The most distinctive residue of the target site was a helical glutamate lying just ahead of a pair of prolines, an acidic group beside a greasy, rigid surface. The target was a putative Fis-like DNA-binding protein from bacteria, and the binder was an antibody Fv made of a heavy-chain and a light-chain variable domain. All structures and binding effects described here were computed; none was measured.

Target sequence: MVNGKKHTSTRKTSARHRDSVVQLRNKPLRDLTGDALRSYFRDLNGHRPNALYDLVLGEVEPPLFEAVLDYTGGNQSRAAEILGLNRATLRKKLKQYELLG

Starting binder, heavy-chain then light-chain: VH: DVQLQESGPSLVKPSQTLSLTCSVTGDSSPYAMRSWIRKFPGNRLEYMGFVGPLGSTDYNPSLKSRISITRDTSKNQYYLDLNSVTTEDTATYYCANWLGSYWGQGTLVTVSA VL: DIVLTQSPATLSVTPGNSVSLSCRASQSVGSTLHWYQQKSHESPRLLIKYASNLESGIPSRFSGSGSGTDFTLSINSVETEDFGMYFCQQRRSLPYTFGGGTKLEIK

Predicted structure:
């Protein structure tokens, strides 16, 4: 019986190895965020924090939006659906980060 | 609209540090990512790295040991420092936003004894 | 590093004719491939983002297509202001490499 041998390739482990990422340090995102903020507060040198919410989001939202836009081939309406945002909200954020152009 | 302008020396000696400033004006966002790109003689472009709004950076691995990109949001400026330059670092240096919707005019830096 | 190979290196065209410029990646970059134009004595200008999305303010005679490893920038009915250098760039993985460029020149 010819079973297409393409599924014999399942005996190889290699099909799942493409684009592997080597991680030197594995921490959940929430832990990395906490660590960065503790460092930020430590380095304030007595100054008061200002606009912290937007600054933190400015580190996270751009790579999030880039990843979704890559997935959708730049389609902002589909990206908004995937993100659970209104299209107008996503467009405003993209403009804020100068990702809209 | 956003305008970017590079400034700094046009001539740097080998082994010194190349230091450039990008001044950002217009309707710019303090939350945008800012990058440096250079163009070598012969029209080869090289992405050098970027800095995010909290000062996080990612650099071209080939430059990682020599490069520093920083920003001063209050001055609406960001900076490139490239240490230990050689004549192979002679290029036109551009600042740009992340996606490349806005580019500065570029500044030619010659590395020569 | 992901190598982007642009072809041809030089493309001579009579205004009014249409052209296609190729960019081939050494490994998949998904849709994270952008096209830039640079005319003599000017800074680069973004034309196409994410392989096919036309940047605001860019004439509709420009279009992009492709995904993965093979990408094409098309210019329908070339105009005299279109002559210059064209570069592709991938932003899938660092370093975010550029292609070597295609020079579009008058025939």

Residues were numbered sequentially along each chain shown. The glutamate was target Glu59, and the prolines were Pro62 and Pro63. In the starting model, heavy-chain Leu54 packed on target Leu55, Val56 and Glu59 and made a backbone hydrogen bond to Glu59, while the side chain of heavy-chain Ser56 hydrogen-bonded to the same glutamate. Heavy-chain Arg34 formed a salt bridge with target Glu98, and light-chain Arg92 formed one with target Asp70. Heavy-chain Trp98 and light-chain Tyr50 both reached target Glu66.

The first mutant carried the heavy-chain swap M33F, in CDR-H1. If the binder was edited this way, it was predicted to bind the target more strongly, and the swap entered the parent sequence. Met33 had packed on target Pro62 alone; Phe33 packed on both Pro62 and Glu59. The likely reason was that a flat aromatic ring covered more of this surface than the slimmer methionine. Heavy-chain Tyr31 lost its hydrogen bond to target Asp54, evidently a tolerable cost in the model.

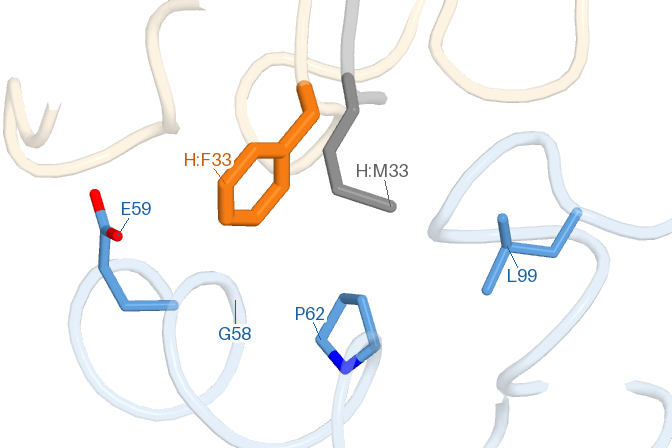
This close-up shows heavy-chain M33F near target Gly58, Glu59, Pro62 and Leu99, with the old side chain in gray, the new one in orange and the target's residues in blue. These views use one predicted model apiece and draw its polar contacts as dashes; the text goes by what most predictions agree on, which may be fewer bonds.

The next mutant joined heavy-chain S56F, in CDR-H2, with light-chain T32S, in CDR-L1. Following S56F/T32S, the modelled complex showed improved binding, and both swaps were carried forward. Ser56 had hydrogen-bonded to target Glu59, whereas Phe56 packed on target Lys6 and Ala36. Light-chain Ser32 kept a side-chain hydrogen bond to target Asp70 but lost the backbone one that Thr32 had made. The new aromatic packing may have contributed, but the pair was tested together, so neither swap could be credited alone.

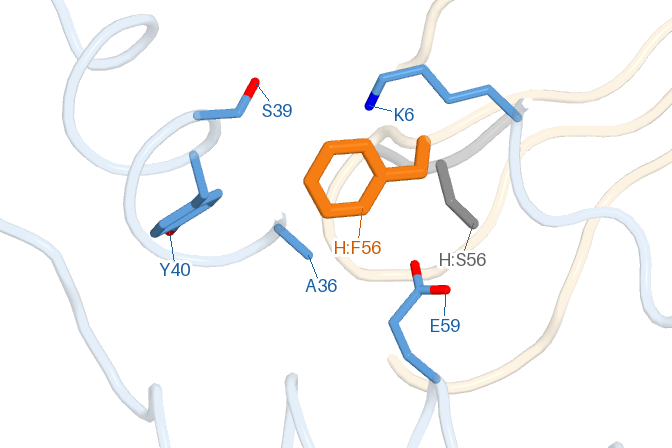
This close-up shows heavy-chain S56F beside target Lys6, Ala36, Ser39, Tyr40 and Glu59.

A further mutant carried light-chain E55V, in CDR-L2. The predicted binding call for E55V was improved relative to the parent sequence, which then took up the swap. Glu55 had packed on target Gly101, at the end of the target chain, and Val55 only grazed it. Elsewhere, heavy-chain Trp98 gave up its hydrogen bond to target Glu66 and its packing on Leu99, and settled on Pro62 and Pro63. The local contacts did not explain the gain; at most, the swap removed a charge that had found no partner on the target.

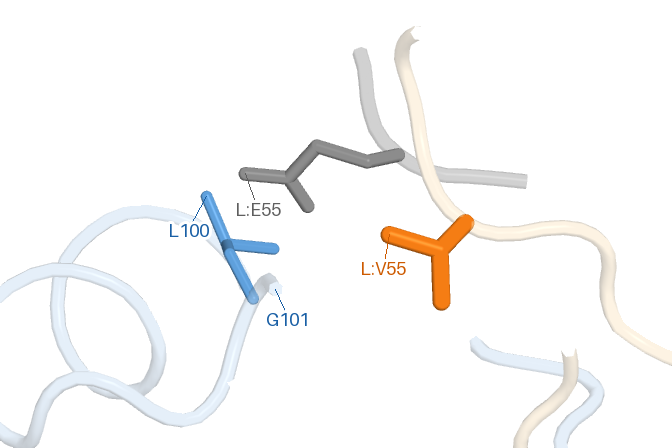
This close-up shows light-chain E55V near target Leu100 and Gly101.

Two heavy-chain swaps were then combined, F33G in CDR-H1 and P53Y in CDR-H2. For binding to the target, F33G/P53Y was predicted to be strongly harmful, and the parent sequence stood. Phe33 had packed on target Glu59 and Pro62, and Gly33 held no steady contact. Pro53 had packed on target Gly58 and Glu59, while Tyr53 turned to Asp54. Heavy-chain Leu54 also lost its packing on Tyr40 and Val56. Loss of the aromatic side chain at position 33 was a plausible cause, though the share owed to P53Y stayed unknown.

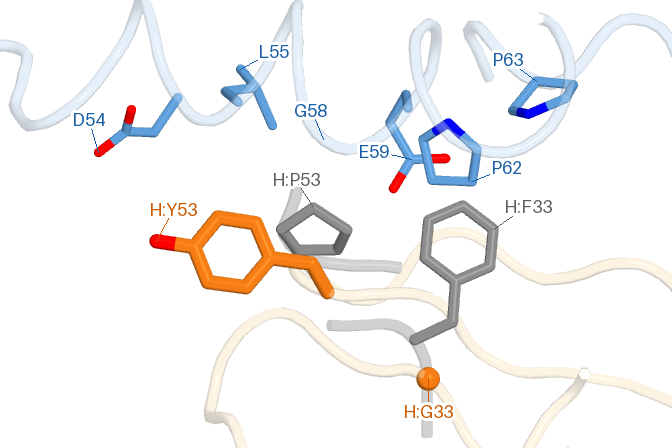
This close-up shows heavy-chain F33G and P53Y around target Asp54, Leu55, Gly58, Glu59, Pro62 and Pro63.

The following mutant paired heavy-chain G52E, in CDR-H2, with light-chain V29R, in CDR-L1. The likely effect of G52E/V29R was that binding got much weaker, according to the prediction, and neither swap was kept. Gly52 had lain close to target Glu59 and Val29 close to target Asp70, each with only marginal contact. The mutant could not be placed reliably on the target, so its new contacts were unknown. A second negative charge near Glu59 would be expected to repel, but V29R might have contributed as well.

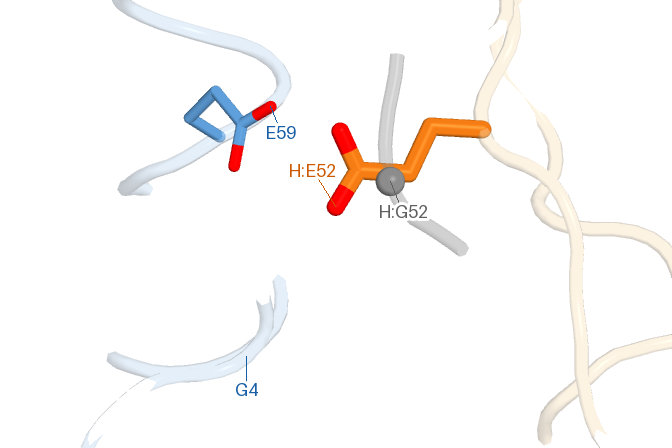
This close-up shows heavy-chain G52E near target Gly4 and Glu59.

Heavy-chain L54D, in CDR-H2, was tested by itself. If the binder was edited by L54D, it was predicted to bind the target far less strongly, and the parent sequence was unchanged. Leu54 had packed on target Tyr40, Leu55, Val56 and Glu59, and its backbone had hydrogen-bonded to Glu59. No dependable placement emerged for the mutant. The probable reason was that a charged aspartate suited neither the greasy residues nor the neighbouring glutamate.

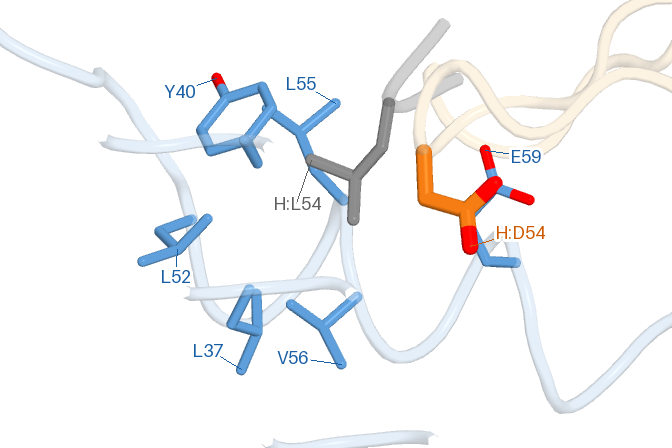
This close-up shows heavy-chain L54D laid onto the earlier design's pose, near target Leu37, Tyr40, Leu52, Leu55, Val56 and Glu59.

Another single mutant carried heavy-chain Y31G, in CDR-H1. Following Y31G, the modelled complex showed impaired binding, and the swap was dropped. Tyr31 had packed on target Asp54, Leu55, Gln96 and Tyr97; Gly31 did no more than brush Leu55. The binder also shifted on the target, and heavy-chain Ala32 lost its packing on Glu98. The simplest inference was that glycine, with no side chain, left the surface once covered by the tyrosine ring largely bare.

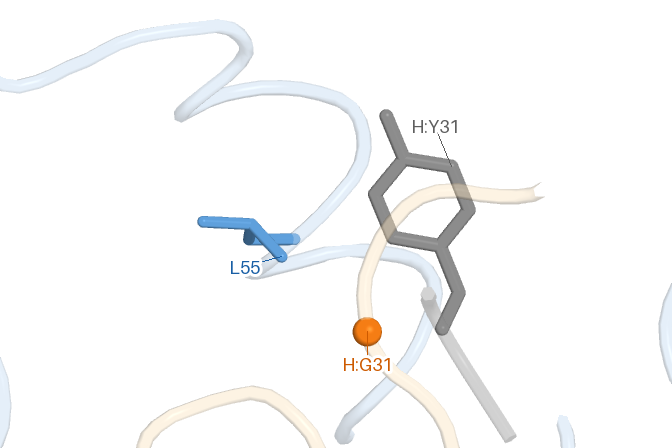
This close-up shows heavy-chain Y31G at target Leu55, with the old binder laid onto the new pose.

On the light-chain, G30Y placed a tyrosine in CDR-L1. The predicted binding call for G30Y was weakened relative to the parent sequence, which kept its glycine. Both Gly30 and Tyr30 made only slight contact with target Asp70, so the larger side chain gained little there. Next to it, light-chain Ser31 lost its packing on Asp70, while Ser32 gained a backbone hydrogen bond to the same residue. These small, opposing changes did not account for the result.

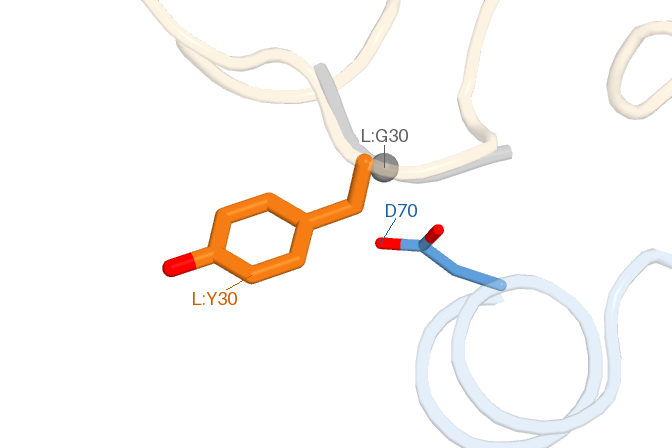
This close-up shows light-chain G30Y beside target Asp70.

Two more heavy-chain swaps came together, S29Q in CDR-H1 and G52F in CDR-H2. For binding to the target, S29Q/G52F was predicted to be strongly harmful, and the parent sequence remained. Gln29 kept the backbone hydrogen bond to target Glu98 and packed on Lys95, Gln96 and Glu98, but it lost the side-chain bond Ser29 had made to the backbone of Gln96. Phe52 packed on target Leu55, Gly58 and Tyr97. The binder shifted, and Phe33 lost its packing on Glu59. Crowding by the two larger side chains was possible, but the contact changes were mixed and could not separate the swaps.

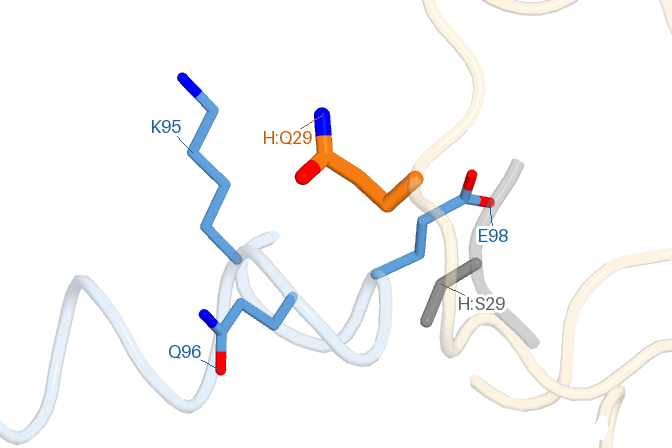
This close-up shows heavy-chain S29Q near target Lys95, Gln96 and Glu98.

The heavy-chain pair F33A, in CDR-H1, and F56S, in CDR-H2, came next. The likely effect of F33A/F56S was that binding got weaker, by prediction, and both phenylalanines stayed. Ala33 had no steady contact in place of Phe33's packing on target Glu59 and Pro62. Phe56 had by then packed on target Asn3, Ala36 and Glu59, whereas Ser56 made a hydrogen bond to Glu59. That bond seemingly did not make up for two lost aromatic rings, although the mutant could not show which loss mattered more.

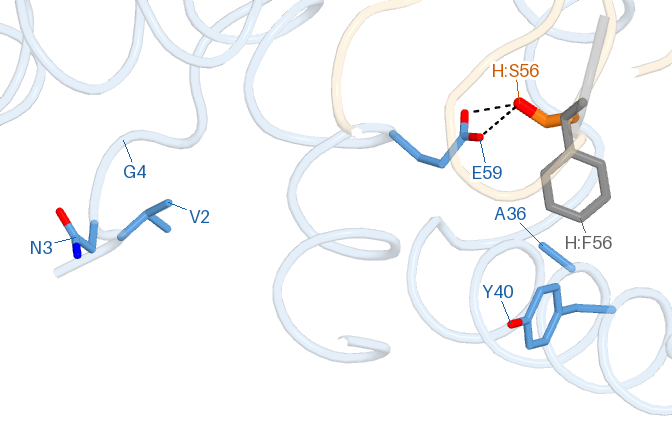
This close-up shows heavy-chain F56S near target Val2, Asn3, Gly4, Ala36, Tyr40 and Glu59.

Heavy-chain F33L, in CDR-H1, was joined with G52N, in CDR-H2. If the binder was edited by F33L/G52N, it was predicted to bind far less strongly, and the parent sequence was retained. Leu33 still packed on target Pro62 but no longer on Glu59. Asn52 gained a hydrogen bond to Glu59, while heavy-chain Pro53 lost its packing on Gly58 and Glu59. The new polar contact may have come at the expense of packing around the glutamate, but the two swaps could not be judged apart.

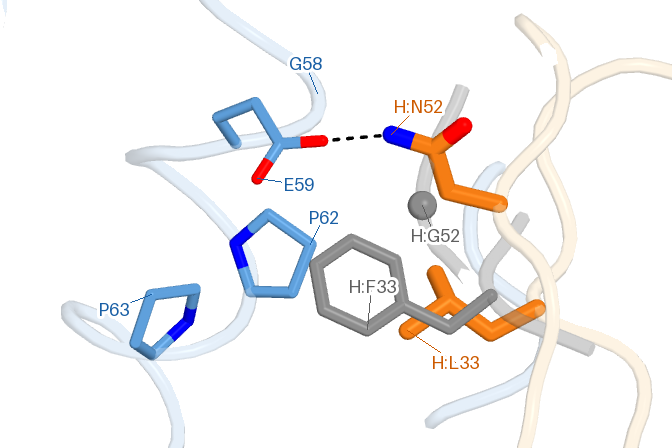
This close-up shows heavy-chain F33L and G52N around target Gly58, Glu59, Pro62 and Pro63.

Heavy-chain F56Y, in CDR-H2, altered position 56 alone. Following F56Y, the modelled complex showed impaired binding, and Phe56 was kept. Tyr56 still packed on target Ala36 and its side chain hydrogen-bonded to that residue's backbone, but the packing on Asn3 and Glu59 was gone. The added polar hydroxyl probably suited this packed spot less well than the plain ring.

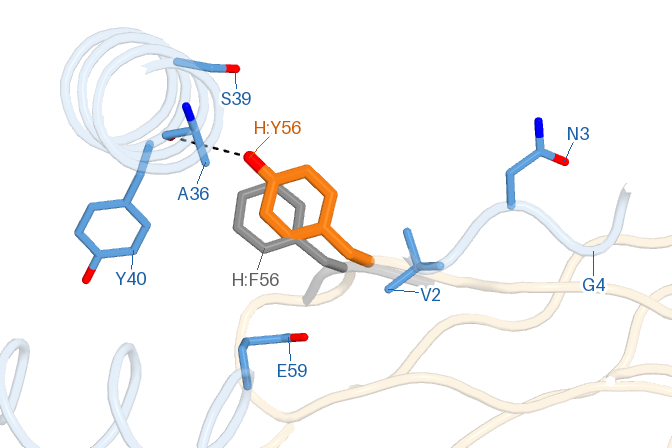
This close-up shows heavy-chain F56Y near target Val2, Asn3, Gly4, Ala36, Ser39, Tyr40 and Glu59.

Heavy-chain L54E, in CDR-H2, was combined with N97Y, in CDR-H3. The predicted binding call for L54E/N97Y was strongly weakened relative to the parent sequence, and neither swap was adopted. Leu54 had packed on target Tyr40, Leu55, Val56 and Glu59, and the side chain of Asn97 had hydrogen-bonded to the backbone of Glu98. The mutant's position on the target was too uncertain to read new contacts. An acidic side chain facing Glu59 was a likely problem, with N97Y an unresolved second one.

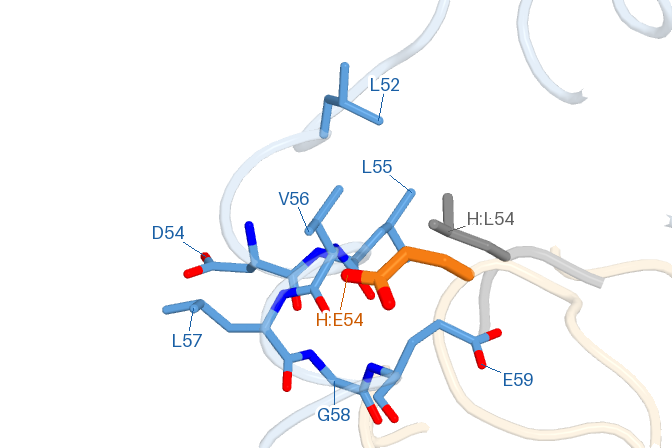
This close-up shows heavy-chain L54E laid onto the earlier design's pose, near target Leu52, Asp54, Leu55, Val56, Leu57, Gly58 and Glu59.

Heavy-chain F56H put a histidine at the same CDR-H2 position. For binding to the target, F56H was predicted to be harmful, and the parent sequence held. His56 made only faint contact with target Glu59, and the packing on Asn3 and Ala36 disappeared. The smaller, more polar ring presumably filled the spot less well than phenylalanine.

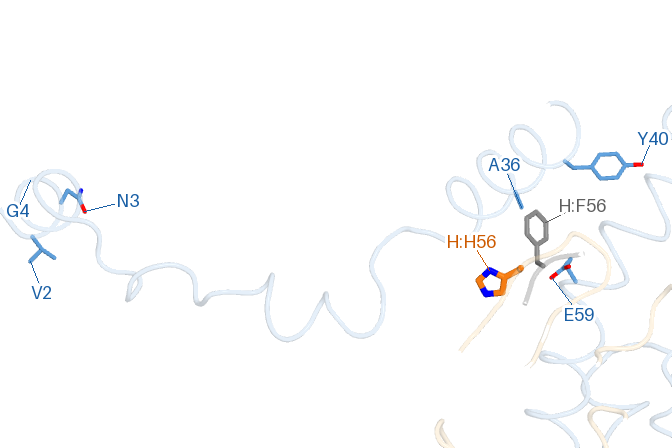
This close-up shows heavy-chain F56H near target Val2, Asn3, Gly4, Ala36, Tyr40 and Glu59.

Heavy-chain T57L, also in CDR-H2, was a single swap. The likely effect of T57L was that binding got much weaker, by prediction, and Thr57 was retained. Thr57 had made light contact with target Asn3 and Lys5, and Leu57 made none that lasted. Light-chain Lys49 lost its hydrogen bond to the backbone of Leu100, yet heavy-chain Leu54 gained packing on Ala36. A greasy side chain may have suited these polar neighbours poorly, but the contacts only partly explained so large a drop.

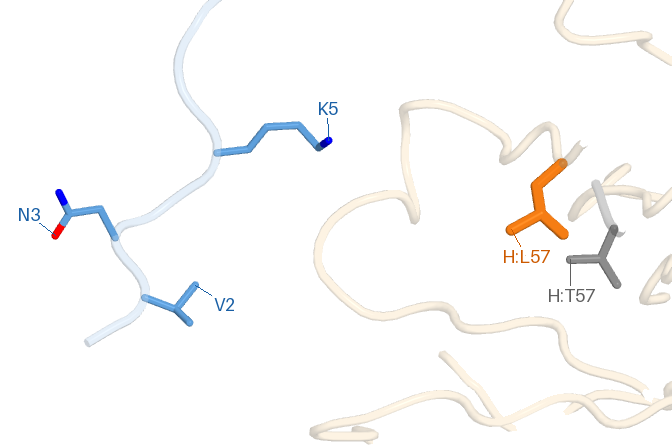
This close-up shows heavy-chain T57L near target Val2, Asn3 and Lys5.

The best design overall was therefore the parent sequence carrying heavy-chain M33F and S56F with light-chain T32S and E55V. It was predicted to bind far better than the starting binder, with moderate confidence in its modelled interface.

Final binder, heavy-chain then light-chain: VH: DVQLQESGPSLVKPSQTLSLTCSVTGDSSPYAFRSWIRKFPGNRLEYMGFVGPLGFTDYNPSLKSRISITRDTSKNQYYLDLNSVTTEDTATYYCANWLGSYWGQGTLVTVSA VL: DIVLTQSPATLSVTPGNSVSLSCRASQSVGSSLHWYQQKSHESPRLLIKYASNLVSGIPSRFSGSGSGTDFTLSINSVETEDFGMYFCQQRRSLPYTFGGGTKLEIK

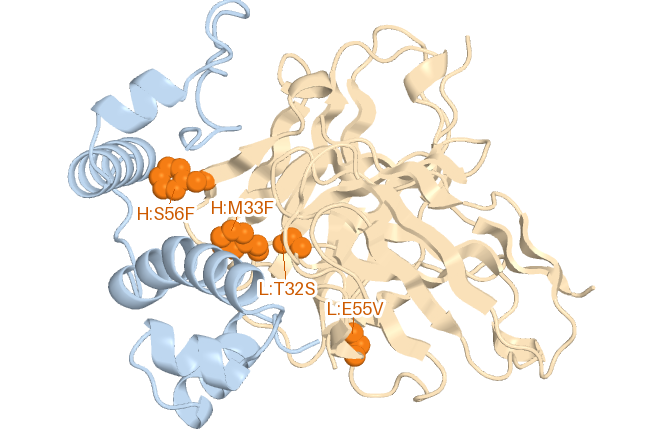
The whole final complex is shown with the target in pale blue, the binder in pale orange and the side chains that differ from the start as orange spheres.

The predictions favored a greasy, closely packed heavy-chain surface around target Glu59. Position 54 called for leucine: aspartate alone was strongly harmful, and glutamate failed in company with another swap. Position 33 favored phenylalanine over methionine; glycine, alanine and leucine all did worse there, but always beside a second change. At position 56, phenylalanine outdid tyrosine and histidine in single swaps, while the comparisons with serine were never isolated. Tyrosine was favored over glycine at position 31, and threonine over leucine at position 57. Glycine at position 52 was the cautious choice, since glutamate, phenylalanine and asparagine each appeared in a much weaker pair.

On the light-chain, the predictions favored valine over glutamate at position 55 and glycine over tyrosine at position 30. The benefit of serine at position 32 remained unproven. The salt bridges from heavy-chain Arg34 to target Glu98, and from light-chain Arg91 and Arg92 to Glu66 and Asp70, suggested keeping positive charge opposite those acids, though no swap tested these arginines. The clearest things to avoid were acidic side chains at heavy-chain position 54 and the loss of aromatic packing at positions 31 and 56. A new hydrogen bond to Glu59 was no assurance of better predicted binding when packing was lost around it.